The binder, a nanobody, covered a surface of the arsenate reductase ArsC from Candidatus Pelagibacteraceae made up of a long, proline-containing loop, the strand that follows it and the edge of a nearby helix. Every structure and binding outcome described here was predicted, and none was measured.

Target sequence: MKKVLFLCTGNSARSIISECLLNQIGVGKFRAHSAGSKPTGKVNPFTIKVLKKNNIDYKNVSSKSWNTFSNIKFHTVVTVCNNAVNETCPIYPGSPNKLHWDLEDPAAFNGNDEEKLNEFQRIFDQIHELIKKEFLNT

Starting nanobody: QVQLQESGGGLVQAGGSLRLSCAASGTISSKYSGGWYRQAPGKEREFVATILYDGTAMYADSVKGRFTISRDNAKNTVYLQMNSLKPEDTAVYYCAVDTLGRRVKEYWGQGTQVTVSS

Predicted structure:
Amino acid sequence: MKKVLFLCTGNSARSIISECLLNQIGVGKFRAHSAGSKPTGKVNPFTIKVLKKNNIDYKNVSSKSWNTFSNIKFHTVVTVCNNAVNETCPIYPGSPNKLHWDLEDPAAFNGNDEEKLNEFQRIFDQIHELIKKEFLNT
Amino acid sequence: QVQLQESGGGLVQAGGSLRLSCAASGTISSKYSGGWYRQAPGKEREFVATILYDGTAMYADSVKGRFTISRDNAKNTVYLQMNSLKPEDTAVYYCAVDTLGRRVKEYWGQGTQVTVSS
Repeated sequence: MKKVLFLCTGNSARSIISECLLNQIGVGKFRAHSAGSKPTGKVNPFTIKVLKKNNIDYKNVSSKSWNTFSNIKFHTVVTVCNNAVNETCPIYPGSPNKLHWDLEDPAAFNGNDEEKLNEFQRIFDQIHELIKKEFLNT
Repeated sequence: QVQLQESGGGLVQAGGSLRLSCAASGTISSKYSGGWYRQAPGKEREFVATILYDGTAMYADSVKGRFTISRDNAKNTVYLQMNSLKPEDTAVYYCAVDTLGRRVKEYWGQGTQVTVSS
């Protein structure tokens, strides 16, 4: 199976959603992991809520440092950052395939619980389309 | 395109220090990351350290606490300060730079030899 790393800043939302999605809809072909360049240390509660809502398995997810994987080779690394707010993009060294996804961080969204879940669903849907395009059927 | 020039390699006794430099020239985006890799004879190239354009760094476990990566954005130069050098640090050290665009593009230097004698 091909190893994939999803790397964002906080490893609490975008990269966790991506990891869980690819592990589920890419089962048998891909093994996904996630990390952060500045991990928050806690998976965002709305990350878990949106994964549950969409019947995506989220067992064993954590917010962890990209240093966890510093000596591991990946087939593909996906850097996730929001260019519109000048987020520093966490570029990972040494991968033969390096992709960049320009995605808003739903963890930075301000609103009530319903509004937050809608924003997490919006980002989830964008990630789902990117995974299908890049990993499944492009 | 981007050209990379490493310097600062050489022969040093165990316990000594060296500072490697990697100067980037050519057409380079304002948002790049720089890194160092090394390859000992008969071994695969291995990751040493990387630094993002905001100064956030990552190190391989084997060099953590001994090596420090830094950058001077005005000079487009990435540095590797190597302290407490050991014979197992002997390798050719390569600079690499990754630039953002629609895809991440990687550029490599020619390498500089570091030899640590006991």

Residues were numbered sequentially along each chain, without an antibody numbering scheme. In the starting model, the binder's CDR2 lay across target W66 and the T88–P93 stretch, while CDR3 reached from target C89 and I91 to K98 and H100.

The first mutant, M58I in CDR2, was strongly disfavored by the calculation. The methionine had lain against target W66, N67, S70, Y92 and P93, and with isoleucine the binder could not be placed reliably. A shorter, β-branched side chain probably could not span that patch as flexible methionine did.

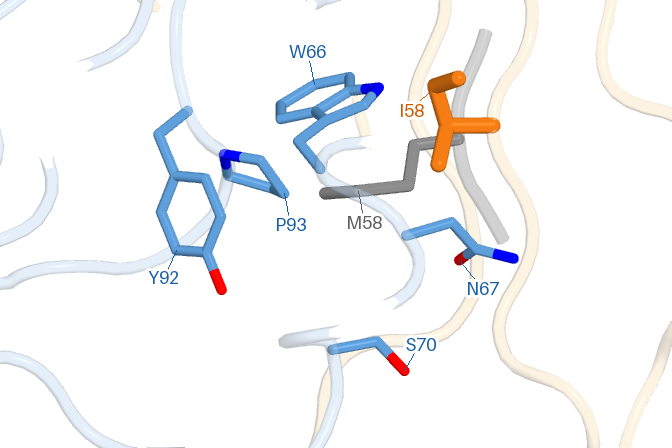
Binder edit M58I beside target W66, N67, S70, Y92 and P93, with the old side chain in gray, the new one in orange and target residues in blue. Throughout, dashed lines are the polar contacts of just the one model drawn; a bond that most other predictions lack is treated as absent in the text.

L52F, also in CDR2, ranked far worse than the starting design. The leucine had nestled among target W66, T88, P90 and I91, whereas the mutant had no dependable binding geometry. Phenylalanine is also hydrophobic, so its larger, flat shape was the likelier problem.

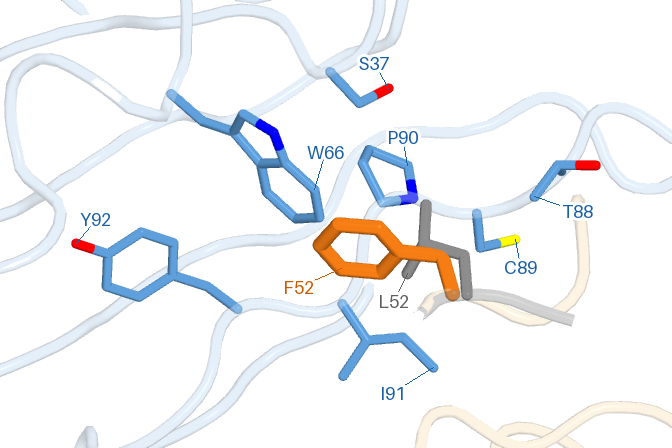
L52F, superimposed on the earlier design's pose, near target W66, T88, P90 and I91.

Y53R/V104R came out far behind in the prediction. In CDR2, Y53 had rested on target T88 and hydrogen-bonded to the C89 backbone; in CDR3, V104 had leaned on target K98. The mutant's placement was uncertain. Arginine beside that lysine may have been repelled, but the two edits were not separated.

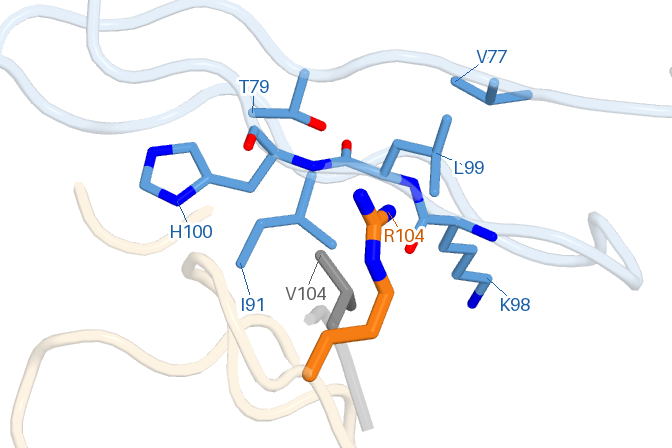
V104R, overlaid on the earlier pose, near target I91, K98, L99 and H100.

Y53K alone also scored far below the starting design and yielded no trustworthy complex. Lysine apparently could not replace the tyrosine's contacts with target T88 and C89 in this setting.

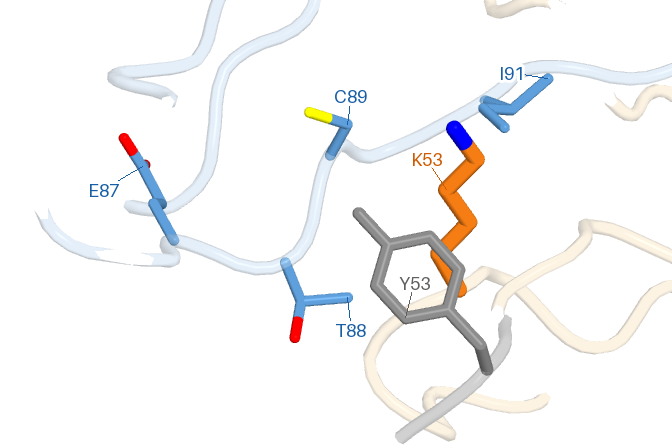
Y53K, overlaid on the earlier pose, with target E87, T88, C89 and I91.

D54G ranked worse, though by a smaller margin. This CDR2 aspartate had formed a salt bridge with target K38, and had both touched and hydrogen-bonded to T88. Glycine has no side chain to do any of this, which may explain why the binding mode became uncertain.

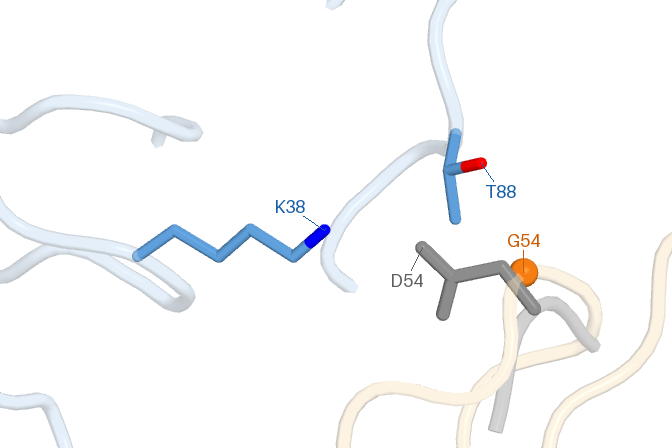
D54G with target K38 and T88.

The calculation heavily disfavored the CDR3 mutant D98S/R103T. Binder D98 had sat against target I91 and paired with target K98, while R103 had only grazed target L99. No reliable arrangement emerged. Loss of the salt bridge was the more plausible cause, although neither edit was tested alone.

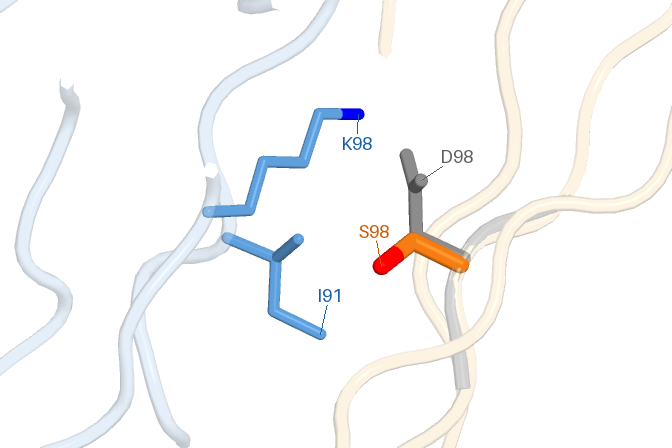
D98S, superimposed on the earlier pose, with target I91 and K98.

S33F/D98F likewise fell far behind in the prediction. Binder S33, in CDR1, and D98 had both contacted target I91, and the mutant could not be positioned with confidence. Two aromatic rings may have crowded that isoleucine, and the charge partner of target K98 was again removed.

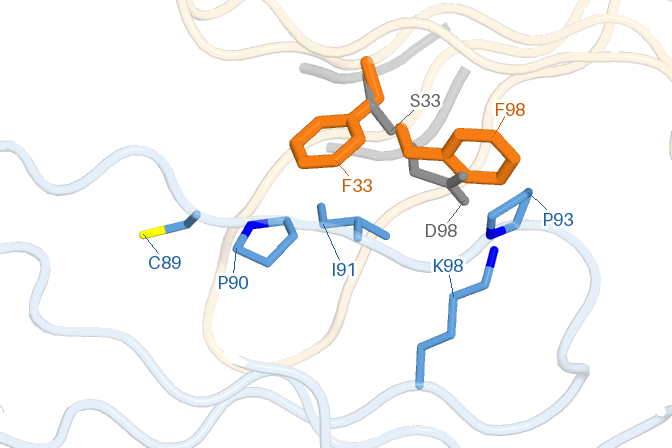
S33F/D98F around target C89, P90, I91, P93 and K98.

S33A/L100I scored above the starting design and became the best design so far. Binder A33 kept the contact with target I91, without a hydroxyl next to that nonpolar side chain. In CDR3, I100 retained the leucine's contacts with target C89 and I91 and also reached H100, while binder M58 slipped off target P93. A closer hydrophobic fit could explain the gain, but neither edit could be credited alone.

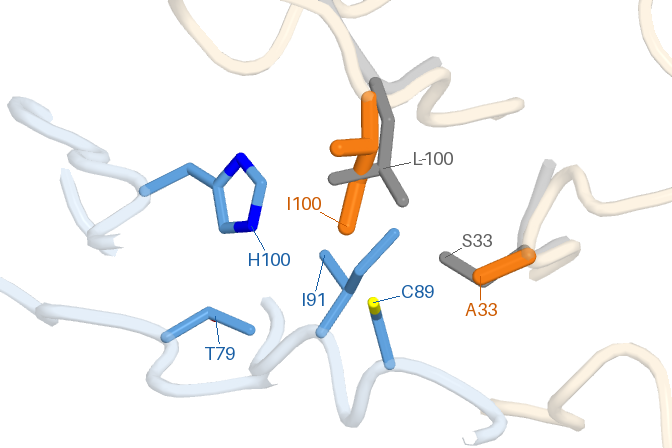
S33A/L100I with target T79, C89, I91 and H100.

Adding E106Q in CDR3 was favored by the calculation, and the edit was carried forward. The glutamate's salt bridge with target K98 gave way to hydrogen bonds from glutamine to the target G94 backbone and S95. Binder M58 regained target P93, and framework Y37 lost it. An amide can donate hydrogen bonds as well as accept them, which may have suited this loop, and target K98 still had binder D98 as a partner.

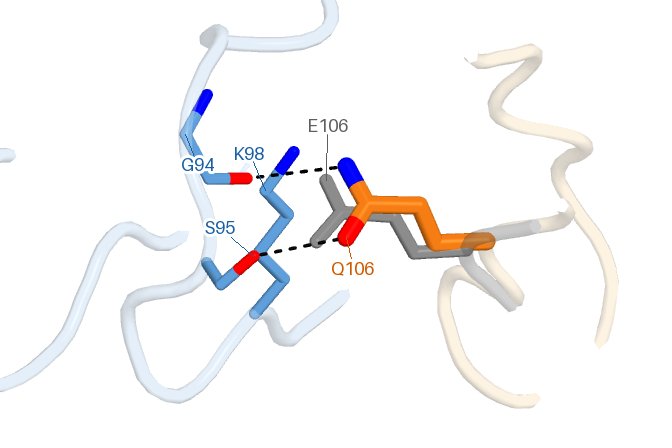
E106Q with target G94, S95 and K98.

D54Y/Y59L, both in CDR2, ranked far worse than the best design so far. Binder Y54 still touched target T88 but lacked the salt bridge to K38, and binder L52 lost its own contact with T88. Y59 had only brushed target N67, and leucine made no consistent contact there. As with D54G, the missing negative charge was a likely contributor.

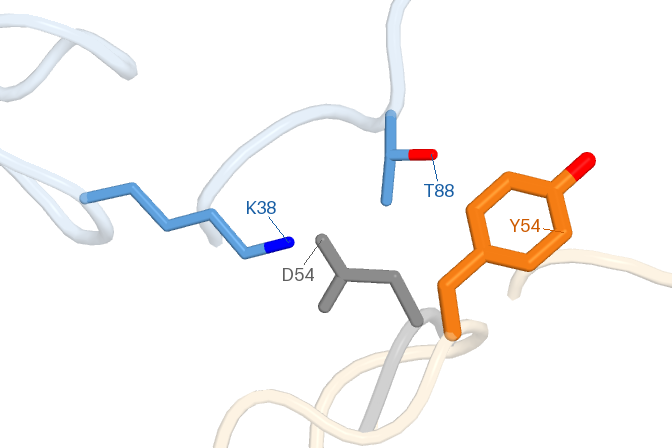
D54Y with target K38 and T88.

L52Y/G101S came out far behind in the prediction, with no well-defined complex. It replaced the leucine lodged among target W66, T88, P90 and I91, along with a CDR3 glycine whose backbone had hydrogen-bonded to target H100. The result echoed L52F, suggesting that a ring fitted poorly there, though the serine may have contributed.

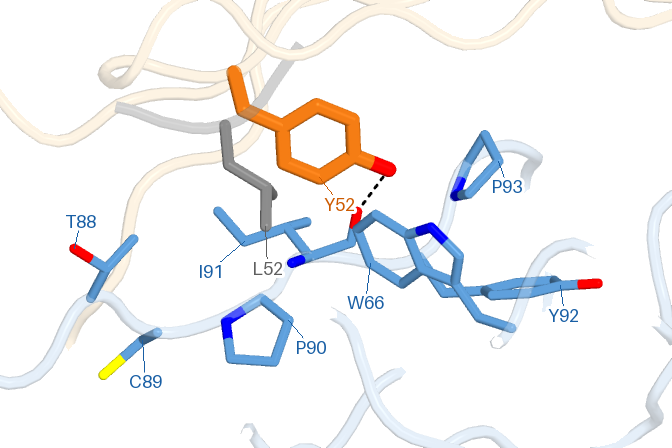
L52Y near target W66, T88, P90 and I91.

Y53R/T99D ranked better and took over as the best design so far. By this stage binder Y53 made only marginal contact with target T88, whereas R53 hydrogen-bonded to target N86. CDR3 position 99 had no persistent target contact as either residue. In CDR1, K31 gained a hydrogen bond to the target N82 backbone and a contact with C89, while binder D61 lost its hydrogen bond to target N71 and I100 lost contact with target T79. Y53R had fared poorly alongside V104R, so its effect may have depended on the accompanying edits or on the tyrosine's diminished role. Its share of the gain was not isolated.

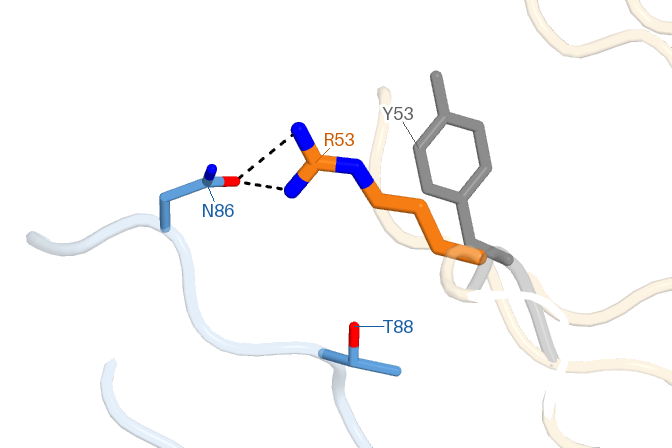
Y53R with target N86 and T88.

D54A/G101Y was strongly disfavored by the calculation. Binder A54 stayed against target T88 but could not pair with K38, and Y101 lost the backbone hydrogen bond to target H100. Binder K31 also let go of target C89 and the N82 and V85 backbones, so the disturbance appeared to spread beyond the edited sites.

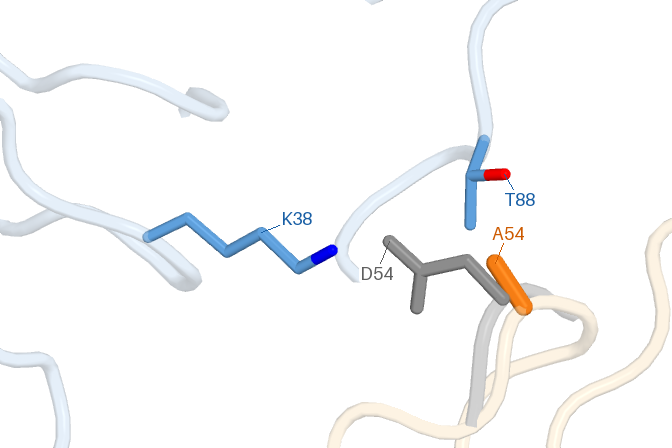
D54A with target K38 and T88.

G101T/R102Y, in CDR3, scored below the best design so far. Binder G101 had hydrogen-bonded to target H100 and R102 had skimmed it, but neither replacement engaged the target consistently. Binder K31 again lost target N82 and C89. Glycine may have allowed a backbone conformation that other residues could not easily adopt, although it was never changed alone.

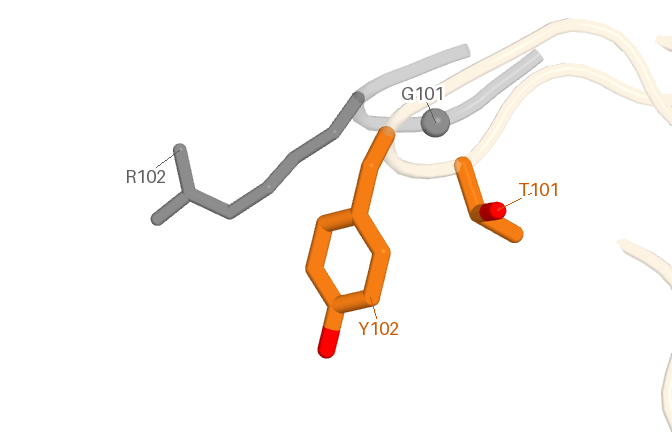
G101T/R102Y, with no target residue close enough to be drawn.

L52I/D98K ranked far worse. Binder I52 kept target W66 and T88 but lost P90. The binder's new lysine still touched target I91 and hydrogen-bonded to the Y92 backbone, but it replaced the salt bridge to target K98 with a like charge. Binder K31 traded the target N82 and V85 backbones for N83, Q106 lost target G94, and M58 gained target Y92. The new contacts apparently did not offset the charge reversal, the altered branching, or both.

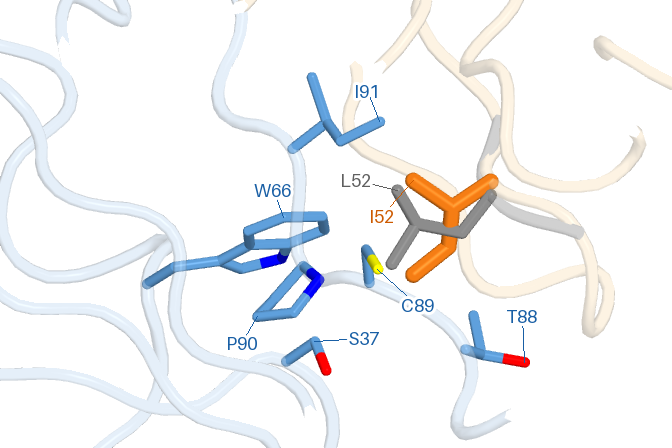
L52I near target W66, T88, P90 and I91.

The best design overall carried S33A/Y53R/T99D/L100I/E106Q. It ranked far better than the starting nanobody in the prediction, and its interface was modelled with confidence.

Final nanobody: QVQLQESGGGLVQAGGSLRLSCAASGTISSKYAGGWYRQAPGKEREFVATILRDGTAMYADSVKGRFTISRDNAKNTVYLQMNSLKPEDTAVYYCAVDDIGRRVKQYWGQGTQVTVSS

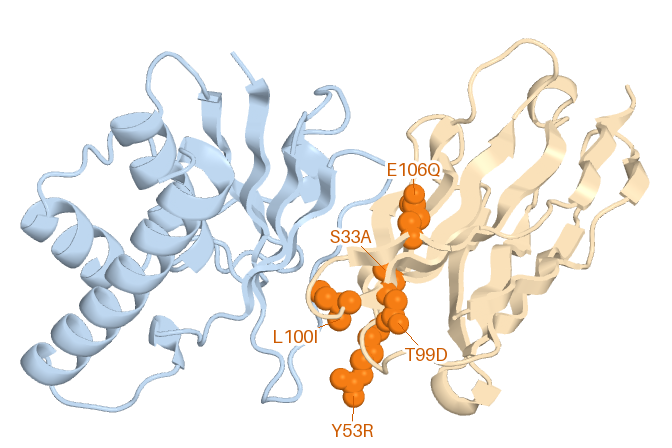
The whole final complex, with the target in pale blue, the binder in pale orange and side chains that differ from the start as orange spheres.

Taken together, the predictions favored closely fitted nonpolar side chains over target W66 and the C89–P93 stretch: leucine at binder position 52, methionine at 58, and the pairing of alanine at 33 with isoleucine at 100. Binder F47 and T50, which were never varied, also covered target P93. Around this core, the calculation preferred aspartates at binder 54 and 98, facing target K38 and K98, and glycine at 101, beside target H100. Neutral glutamine at binder 106 suited target G94 and S95 better than glutamate, so not every salt bridge was worth keeping. Binder K31 and R53 supplied hydrogen bonds along target N82–E87, although the arginine was favored only together with T99D in the later background.

The predictions argued against aromatic rings at binder 52, β-branching at 58, lysine at 53 in the starting design, and removal of the aspartate at 54. Replacing binder D98 or G101, or introducing F33, I52 or R104, was also disfavored, but that evidence came only from combined edits.